A reactive cysteine, which accepts alkyl groups from damaged DNA in this enzyme family, marks the site addressed here on the methylated-DNA--protein-cysteine methyltransferase of an Actinomycetes bacterium. The binder is an antibody Fv. Structures and outcomes are computed, not measured, with each effect reflecting how two predicted interfaces compare in score.

Target sequence: MAKALIDTPIGALTVIANDVGVCRVWFGDLNENATGTAVADAHLETALTQLREYFDGERTSFDVTIDRSGRAGFRGEVLDALETVSFGQTTTYGDLAARAGRPKAARAVGSAMATNPIAIIVPCHRVLPTGGGVGQFGGGVPAKEWLLRREGSLD

Starting Fv: VH: EVQLVESGGGLVQPGGSLRLSCAASGFTFSSLGIHWVRQAPGKGLEWIGEIYPSGGLTNVHEKFKDRFTISVDKAKNSAYLQMNSLRAEDTAVYYCTRQAPLGMFFIWLDVWGQGTLVTVSS VL: DIQLTQSPSSLSASVGDRVTITCRASESLEEVSPFVLQWYQQKPGKAPKLLIYAADELESGVPSRFSGSGSGTDFTLTISSLQPEDFATYYCQQNYYRWTFGQGTKLEIK

This is the structural model for those sequences.
Amino acid sequence: MAKALIDTPIGALTVIANDVGVCRVWFGDLNENATGTAVADAHLETALTQLREYFDGERTSFDVTIDRSGRAGFRGEVLDALETVSFGQTTTYGDLAARAGRPKAARAVGSAMATNPIAIIVPCHRVLPTGGGVGQFGGGVPAKEWLLRREGSLD
Amino acid sequence: EVQLVESGGGLVQPGGSLRLSCAASGFTFSSLGIHWVRQAPGKGLEWIGEIYPSGGLTNVHEKFKDRFTISVDKAKNSAYLQMNSLRAEDTAVYYCTRQAPLGMFFIWLDVWGQGTLVTVSS
Amino acid sequence: DIQLTQSPSSLSASVGDRVTITCRASESLEEVSPFVLQWYQQKPGKAPKLLIYAADELESGVPSRFSGSGSGTDFTLTISSLQPEDFATYYCQQNYYRWTFGQGTKLEIK
């Protein structure tokens, strides 16, 4: 697998790619840089370039090949629906459940969200609670707020 | 072994200031959030705020925002709580604690320090 | 902030007893509530210790006699057979919206 750290305004991100595509974007730095095959290295380099452009304010959508092989059942449908939430828009757990075809399955949406391996590119930061605030986020509330402000969804 | 050790507590007069330290060992401050939580004598736990050392981003509860500041020195593997304009109700044991591992959408607090006592009294 | 109310505030029990402690949130934590509710144990003069995360997942090294359950507004911590080391104060904690703790439940030896 190809791995790299990238420094961003919200801290370091770990990006991992395999021969299929990008398979991890995490808000941590427990991983060390590593080279993979030439194919994996190319996927990684594309993702790093586009993430830098996103954080610099130059990009609003990603054209990155991601590894979707772990997407089965309703979890897969939720993650697919999450990708349809555009830059500058937000949704709720209930609305995402409806987009995934099961409008009463908000709890199962929460389970799918907890297992999103590819933060930012698969935009879990765009899912907000209905009760106010921005909710929790694996990268921390300040990082989630930064991303939402970057996208124009939070003032 | 993974440890957090608070220090810097003591007796301070109302209106005074105090800086608490939280030294980590067995892991390096990086992307995991470090939180401050306090407990007044005989009372429950109260969250103060958090810092993410990798980006330096902080979130302090509105109740404390004007008087308390959280910071980090990654070179010393330490986090700090600067407390200003202290009041009697700030008397408490102050804990630092680490959020659980990266990659998960939801977070919790898995490692706690022993705490340091702050007493605000005339 | 979301208030967490624990019941009972204190109880006395004997070694070997089954104990259940409840935690009620002042607002629904929506359908994701199992992921934002934790339980901590605190002994006198000691720091809190994480017992259960995500409502029902045991932290490493926590004995299997501890279990958690619940969703929405109502959550429980159960100790199936009390041991001498289990006499402590127990706190629930949520971070669905900010971070709040329950007022605590003190478990004393009878």

Binder residues carry the prefix H: (heavy) or L: (light) and are numbered sequentially along each chain; target residues have no prefix. Each variant is made from, and compared with, the best design so far, called the template.

At the start, H:F105 in CDR-H3 lies against the cysteine, C124, and against Y93, M113, A114 and F137. CDR-H2 meets the loop spanning I10 to A12 and the stretch from G139 to P142. CDR-L1 reaches the helical residues R107 and G110, while CDR-L3 follows the glycine-rich loop from P129 to Q136.

H:S31I+H:I107R+L:Y97W is predicted to weaken binding greatly. In CDR-H1, H:I31 rests on F27 and G28 but has no hydroxyl to keep the serine's hydrogen bond to the F27 backbone. In CDR-H3, H:R107 trades packing on Q136 for a hydrogen bond to the G138 backbone, while L:W97 meets G133 as the tyrosine did. Placing a charge against this uncharged loop may be costly, but no single mutation can be blamed.

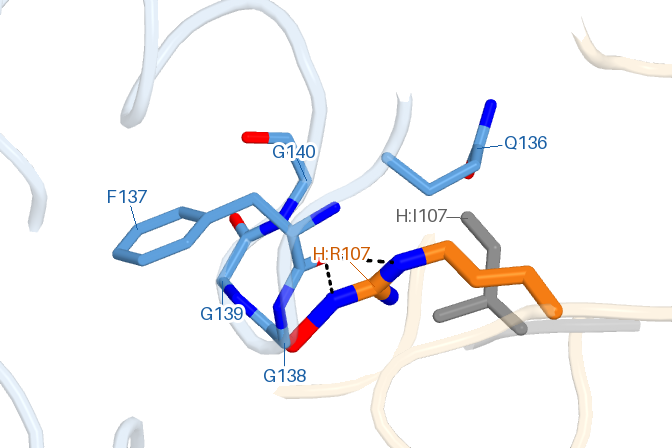
H:I107R beside target residues Q136 to G140, with the old side chain gray, the new one orange and the target blue. Only one of the repeated predictions is pictured each time, with dashes for its possible hydrogen bonds; the text follows the consensus of the predictions, so the two can differ.

L:E31D+L:Y96R+L:Y97R leaves predicted binding about the same. The shorter L:D31 leaves A106 and hydrogen-bonds to T130. L:R96 keeps the contact with P129 and bonds to the T130 backbone, whereas L:R97 only grazes G131 to G133. The new bonds may be offset elsewhere, since H:S31 loses its bond to F27 and H:F105 its contact with F137.

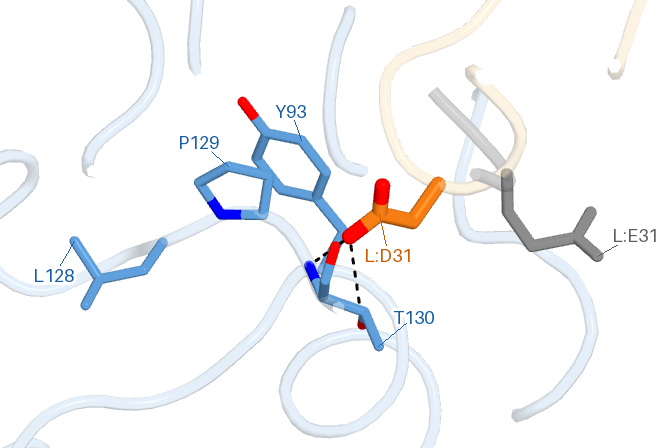
L:E31D near Y93, L128, P129 and T130, with the old binder laid onto the new pose.

H:E50M+H:L102S+L:V32L+L:P34I is far inferior by the score. No reliable pose emerges, so the new contacts are unknown. In the template, H:E50 skims V141 and P142, H:L102 has no stable contact, and the CDR-L1 residues L:V32 and L:P34 lie on Y93 and R107. Enlarging the valine and removing the rigid proline could reshape CDR-L1, although the heavy-chain mutations could also be responsible.

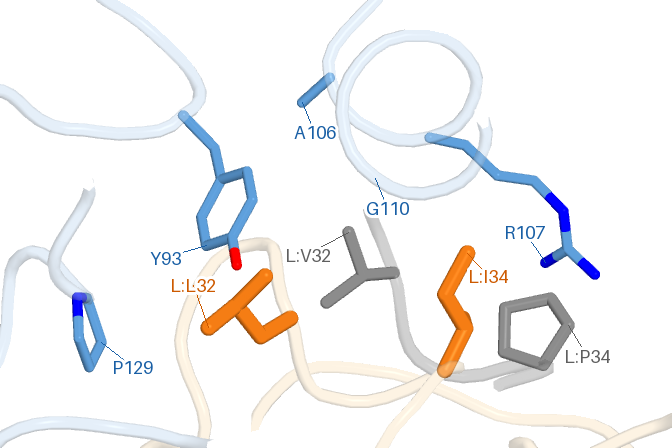
L:V32L and L:P34I with Y93, A106, R107, G110 and P129.

The single mutation H:S54G is predicted to weaken binding. The CDR-H2 serine hydrogen-bonds to the backbone of A12, and glycine merely brushes G11 and A12. This exposed stretch of backbone appears to reward a polar side chain long enough to reach it.

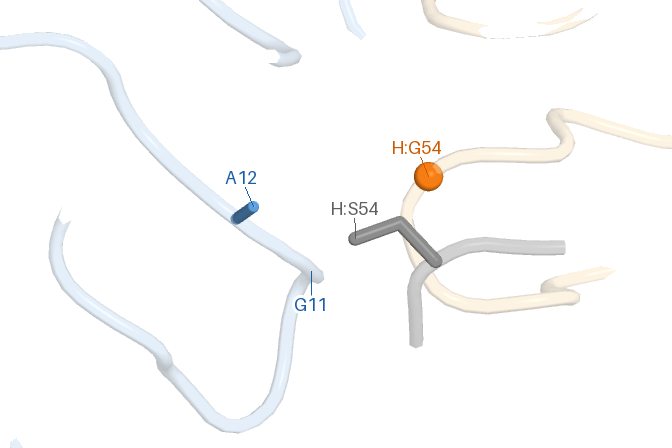
H:S54G opposite G11 and A12.

With H:F105D+L:P34L+L:Y96T, predicted binding weakens sharply. H:D105 hydrogen-bonds to Y93 but gives up the ring's packing on M113, A114, C124 and F137. L:L34 touches A106 as well as R107, L:T96 loses P129, and L:E31 leaves A106. A new salt bridge between H:K74 and D29 does not rescue the design. Swapping an aromatic ring for a carboxylate in mostly nonpolar surroundings is a plausible main cause, though it is not tested alone.

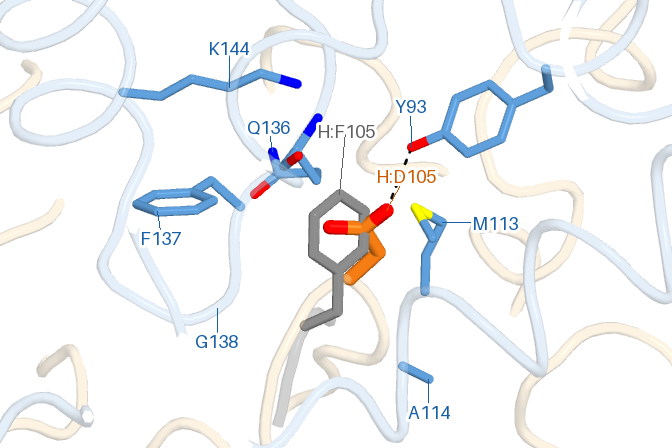
H:F105D among Y93, M113, A114, Q136, F137, G138 and K144.

H:I107L+L:E31N+L:P34L+L:Y97R is inferior by the score. Although leucine is an isomer of isoleucine, H:L107 fails to hold Q136, and L:N31 only skims A106 and its surroundings. L:L34 adds S111 to its contact with R107, and L:R97 bonds to the backbones of G131 and G132. These gains seem too small to cover the losses, which also include the H:S31 bond to F27 and the H:F105 contact with F137.

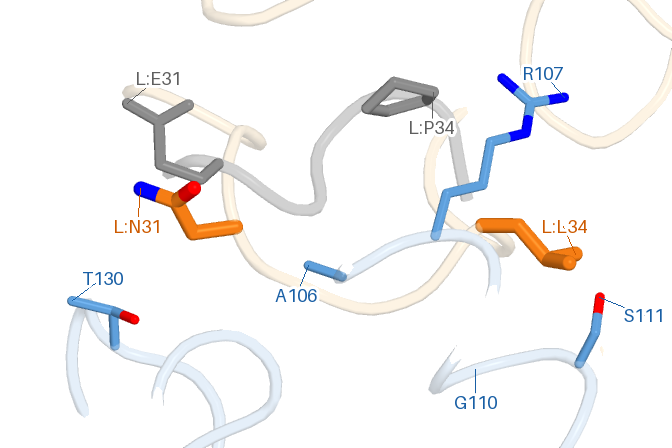
L:E31N and L:P34L near A106, R107, G110, S111 and T130, with the old binder laid onto the new pose.

The single mutation H:S54N is predicted to strengthen binding and becomes the template. Asparagine keeps the hydrogen bond to the A12 backbone and also lies against G11, A12 and G28. Elsewhere, H:M104 gains F137 and L:Y96 gains G131, while the H:S31 bond to F27 disappears. The ranking of glycine, then serine, then asparagine suggests that position 54 benefits from both bonding to this backbone and covering it.

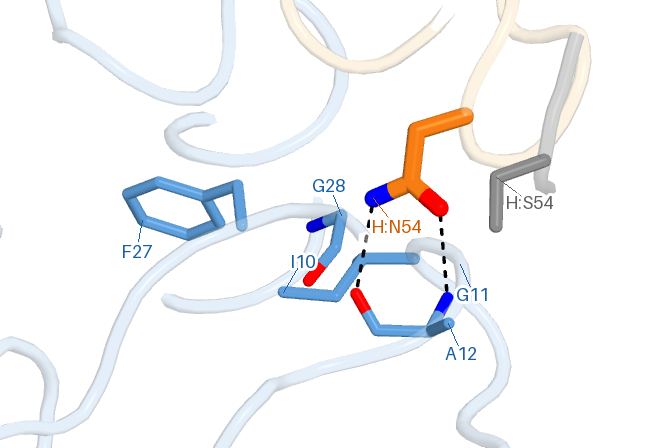
H:S54N with I10, G11, A12, F27 and G28.

For H:E50Y+H:T58I+H:I107R+L:Y96F, the prediction is much weaker binding. The complex cannot be placed with confidence. Phenylalanine lacks the hydroxyl of L:Y96, which in the template bonds to the G131 backbone, and arginine again replaces the isoleucine on Q136. H:E50 and H:T58 lie at the fringe of P142, where bulkier residues might crowd the interface. These possibilities cannot be separated.

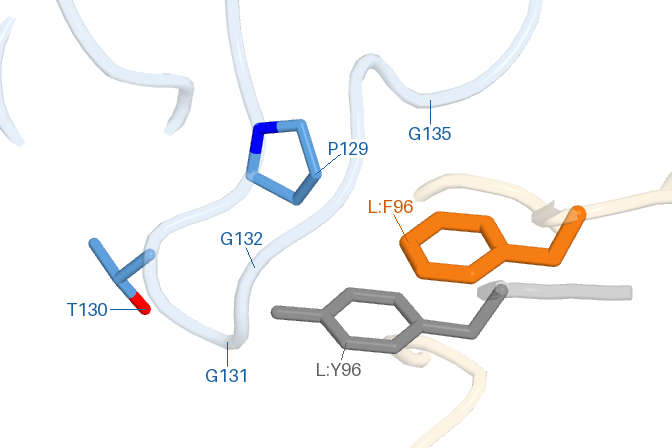
L:Y96F beside P129, T130, G131, G132 and G135.

H:I107Q on its own makes no clear difference to the score, and the template stays. Glutamine packs on Q136 as isoleucine does, and H:F105 picks up a contact with Y93. The position evidently accepts a neutral polar side chain, so fit may matter more here than hydrophobicity.

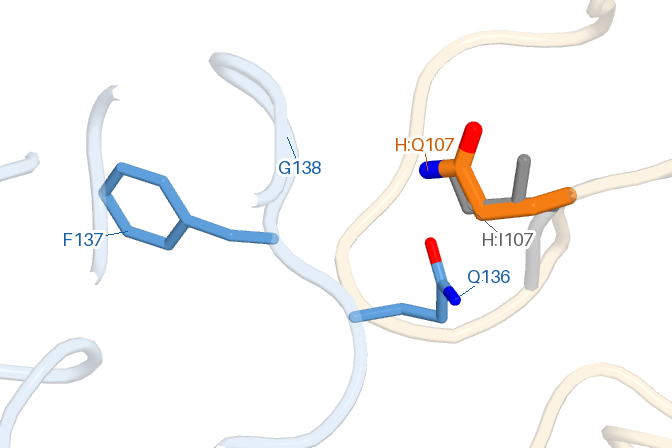
H:I107Q next to Q136, F137 and G138.

H:Y52L+L:F35Q+L:N95R is predicted to weaken binding severely. No dependable pose is found. In the template, H:Y52 covers G139, G140 and P142, L:F35 covers R107 and G110, and L:N95 packs on Q136 and bonds to it through its own backbone. Flat rings suit surfaces where glycine leaves the backbone exposed, so removing both may be costly, but the larger, charged L:R95 could contribute too.

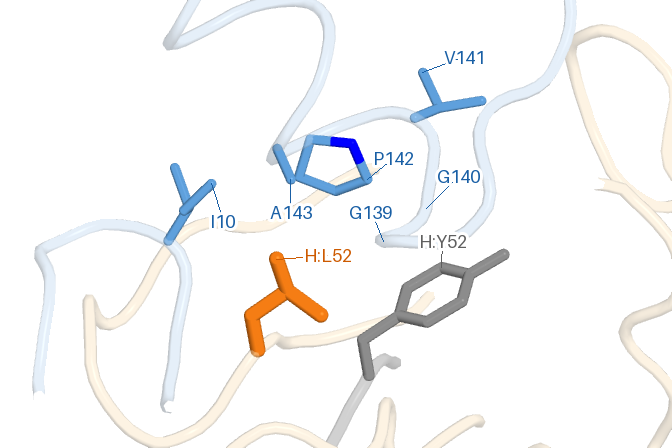
H:Y52L with I10 and G139 to A143.

L:F35P is inferior by the score. Proline loses G110 and scarcely reaches R107, and L:E30 loses its contact with T130. This isolated mutation suggests that the phenylalanine ring is useful against the helix, although proline may also distort CDR-L1.

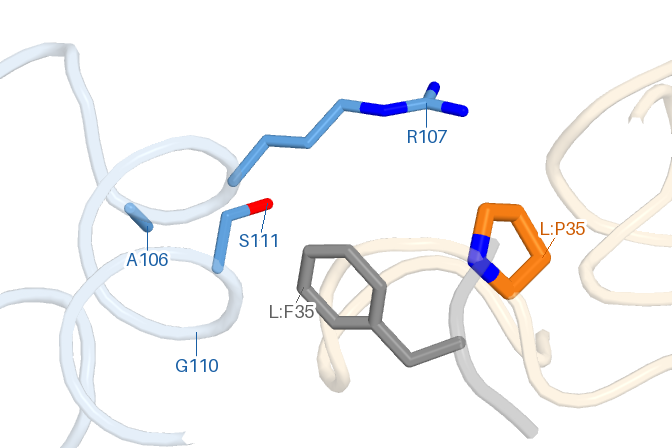
L:F35P facing A106, R107, G110 and S111.

H:L102G+H:I107Q+L:Y97N is superior by the score, and all three mutations enter the template. The contacts do not explain the gain. Neither leucine nor glycine at H:102 touches the target steadily, H:Q107 stays on Q136, L:N97 loosens the contact with G133, and H:N54 loses G28. Because H:I107Q alone is neutral, the benefit probably involves at least one of the other two, perhaps through a change in loop shape.

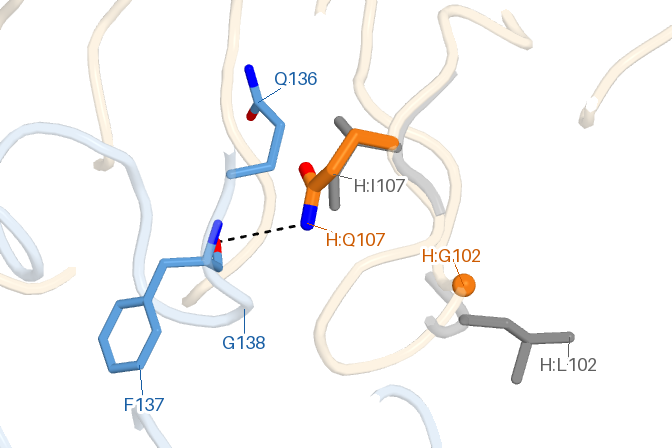
H:I107Q and H:L102G with Q136, F137 and G138.

H:L57E+L:F35L+L:N97V brings a large predicted weakening of binding. H:E57 keeps P142 but loses I10, a nonpolar partner poorly suited to a carboxylate. L:L35 keeps G110 and exchanges R107 for Y93, while L:V97 makes no stable contact. H:S31 shifts from F27 to a bond with the G139 backbone, and H:N54 loses both G11 and its bond to A12. Given the earlier results at position 54, that indirect loss may matter considerably.

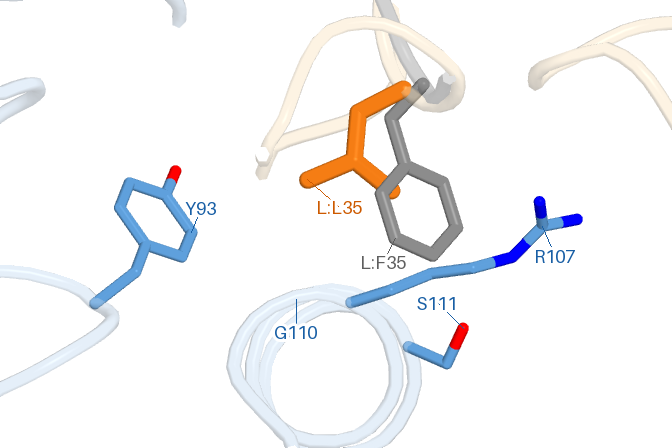
L:F35L among Y93, R107, G110 and S111.

H:G55S+H:T58S+H:P101S+L:V36I is predicted to strengthen binding and becomes the template. In CDR-H2, H:S55 now packs on I10, which the glycine hardly reached, as H:L57 releases it. H:S58 remains marginal at P142, and neither H:S101 nor L:I36 contacts the target steadily. This exchange at I10 does not clearly account for the gain, and indirect effects on the loops are possible.

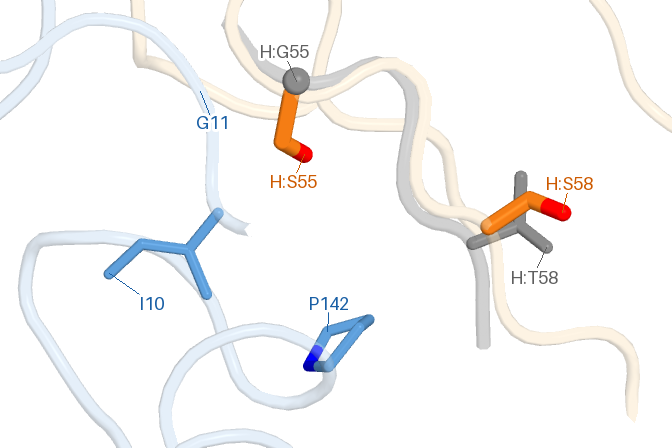
H:G55S and H:T58S near I10, G11 and P142.

The best design overall carries H:S54N+H:G55S+H:T58S+H:P101S+H:L102G+H:I107Q+L:V36I+L:Y97N. It is far superior to the start by the score, and its interface is predicted with confidence.

Final Fv: VH: EVQLVESGGGLVQPGGSLRLSCAASGFTFSSLGIHWVRQAPGKGLEWIGEIYPNSGLSNVHEKFKDRFTISVDKAKNSAYLQMNSLRAEDTAVYYCTRQASGGMFFQWLDVWGQGTLVTVSS VL: DIQLTQSPSSLSASVGDRVTITCRASESLEEVSPFILQWYQQKPGKAPKLLIYAADELESGVPSRFSGSGSGTDFTLTISSLQPEDFATYYCQQNYNRWTFGQGTKLEIK

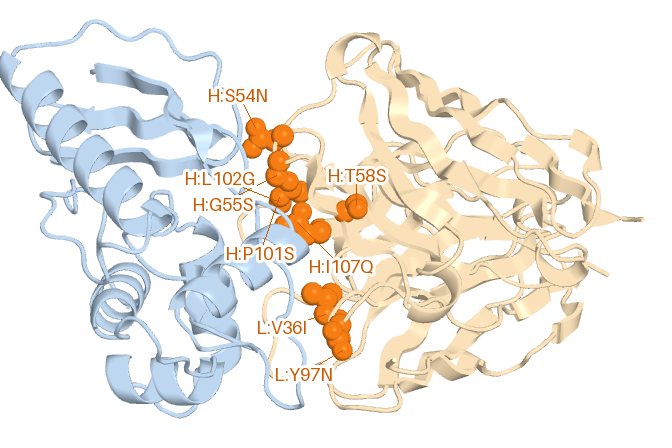
The final complex, with the target pale blue, the binder pale orange and side chains that differ from the start as orange spheres.

The predictions favor large nonpolar side chains on CDR-H3 around C124. In the final model, H:M104 packs on W26, F27, A114, A119, C124 and F137 and forms backbone-to-backbone hydrogen bonds with A114 and G138, while H:F105 meets M113, C124 and Q136. The case for H:M104 rests on its contacts, since it is never mutated.

Around this center, the clearest preferences are asparagine at H:54, bonded to the A12 backbone, and phenylalanine over proline at L:35, against R107. Q136 is held by L:N95, L:W99 and H:107, where isoleucine and glutamine serve about equally. The favored design also keeps H:Y52 on G140 and P142, H:L57 on P142, L:V32 on Y93 and L:Y96 along P129 and T130. Small residues at H:55, H:58, H:101 and H:102 and asparagine at L:97 are supported only in combination.

The models disfavor glycine at H:54 and proline at L:35 directly. With less certainty, because these mutations occur only alongside others, they argue against acidic residues at H:105 or H:57, arginine at H:107, and replacing H:E50, H:Y52 or L:P34. New hydrogen bonds or salt bridges do not reliably improve predicted binding when existing packing is lost.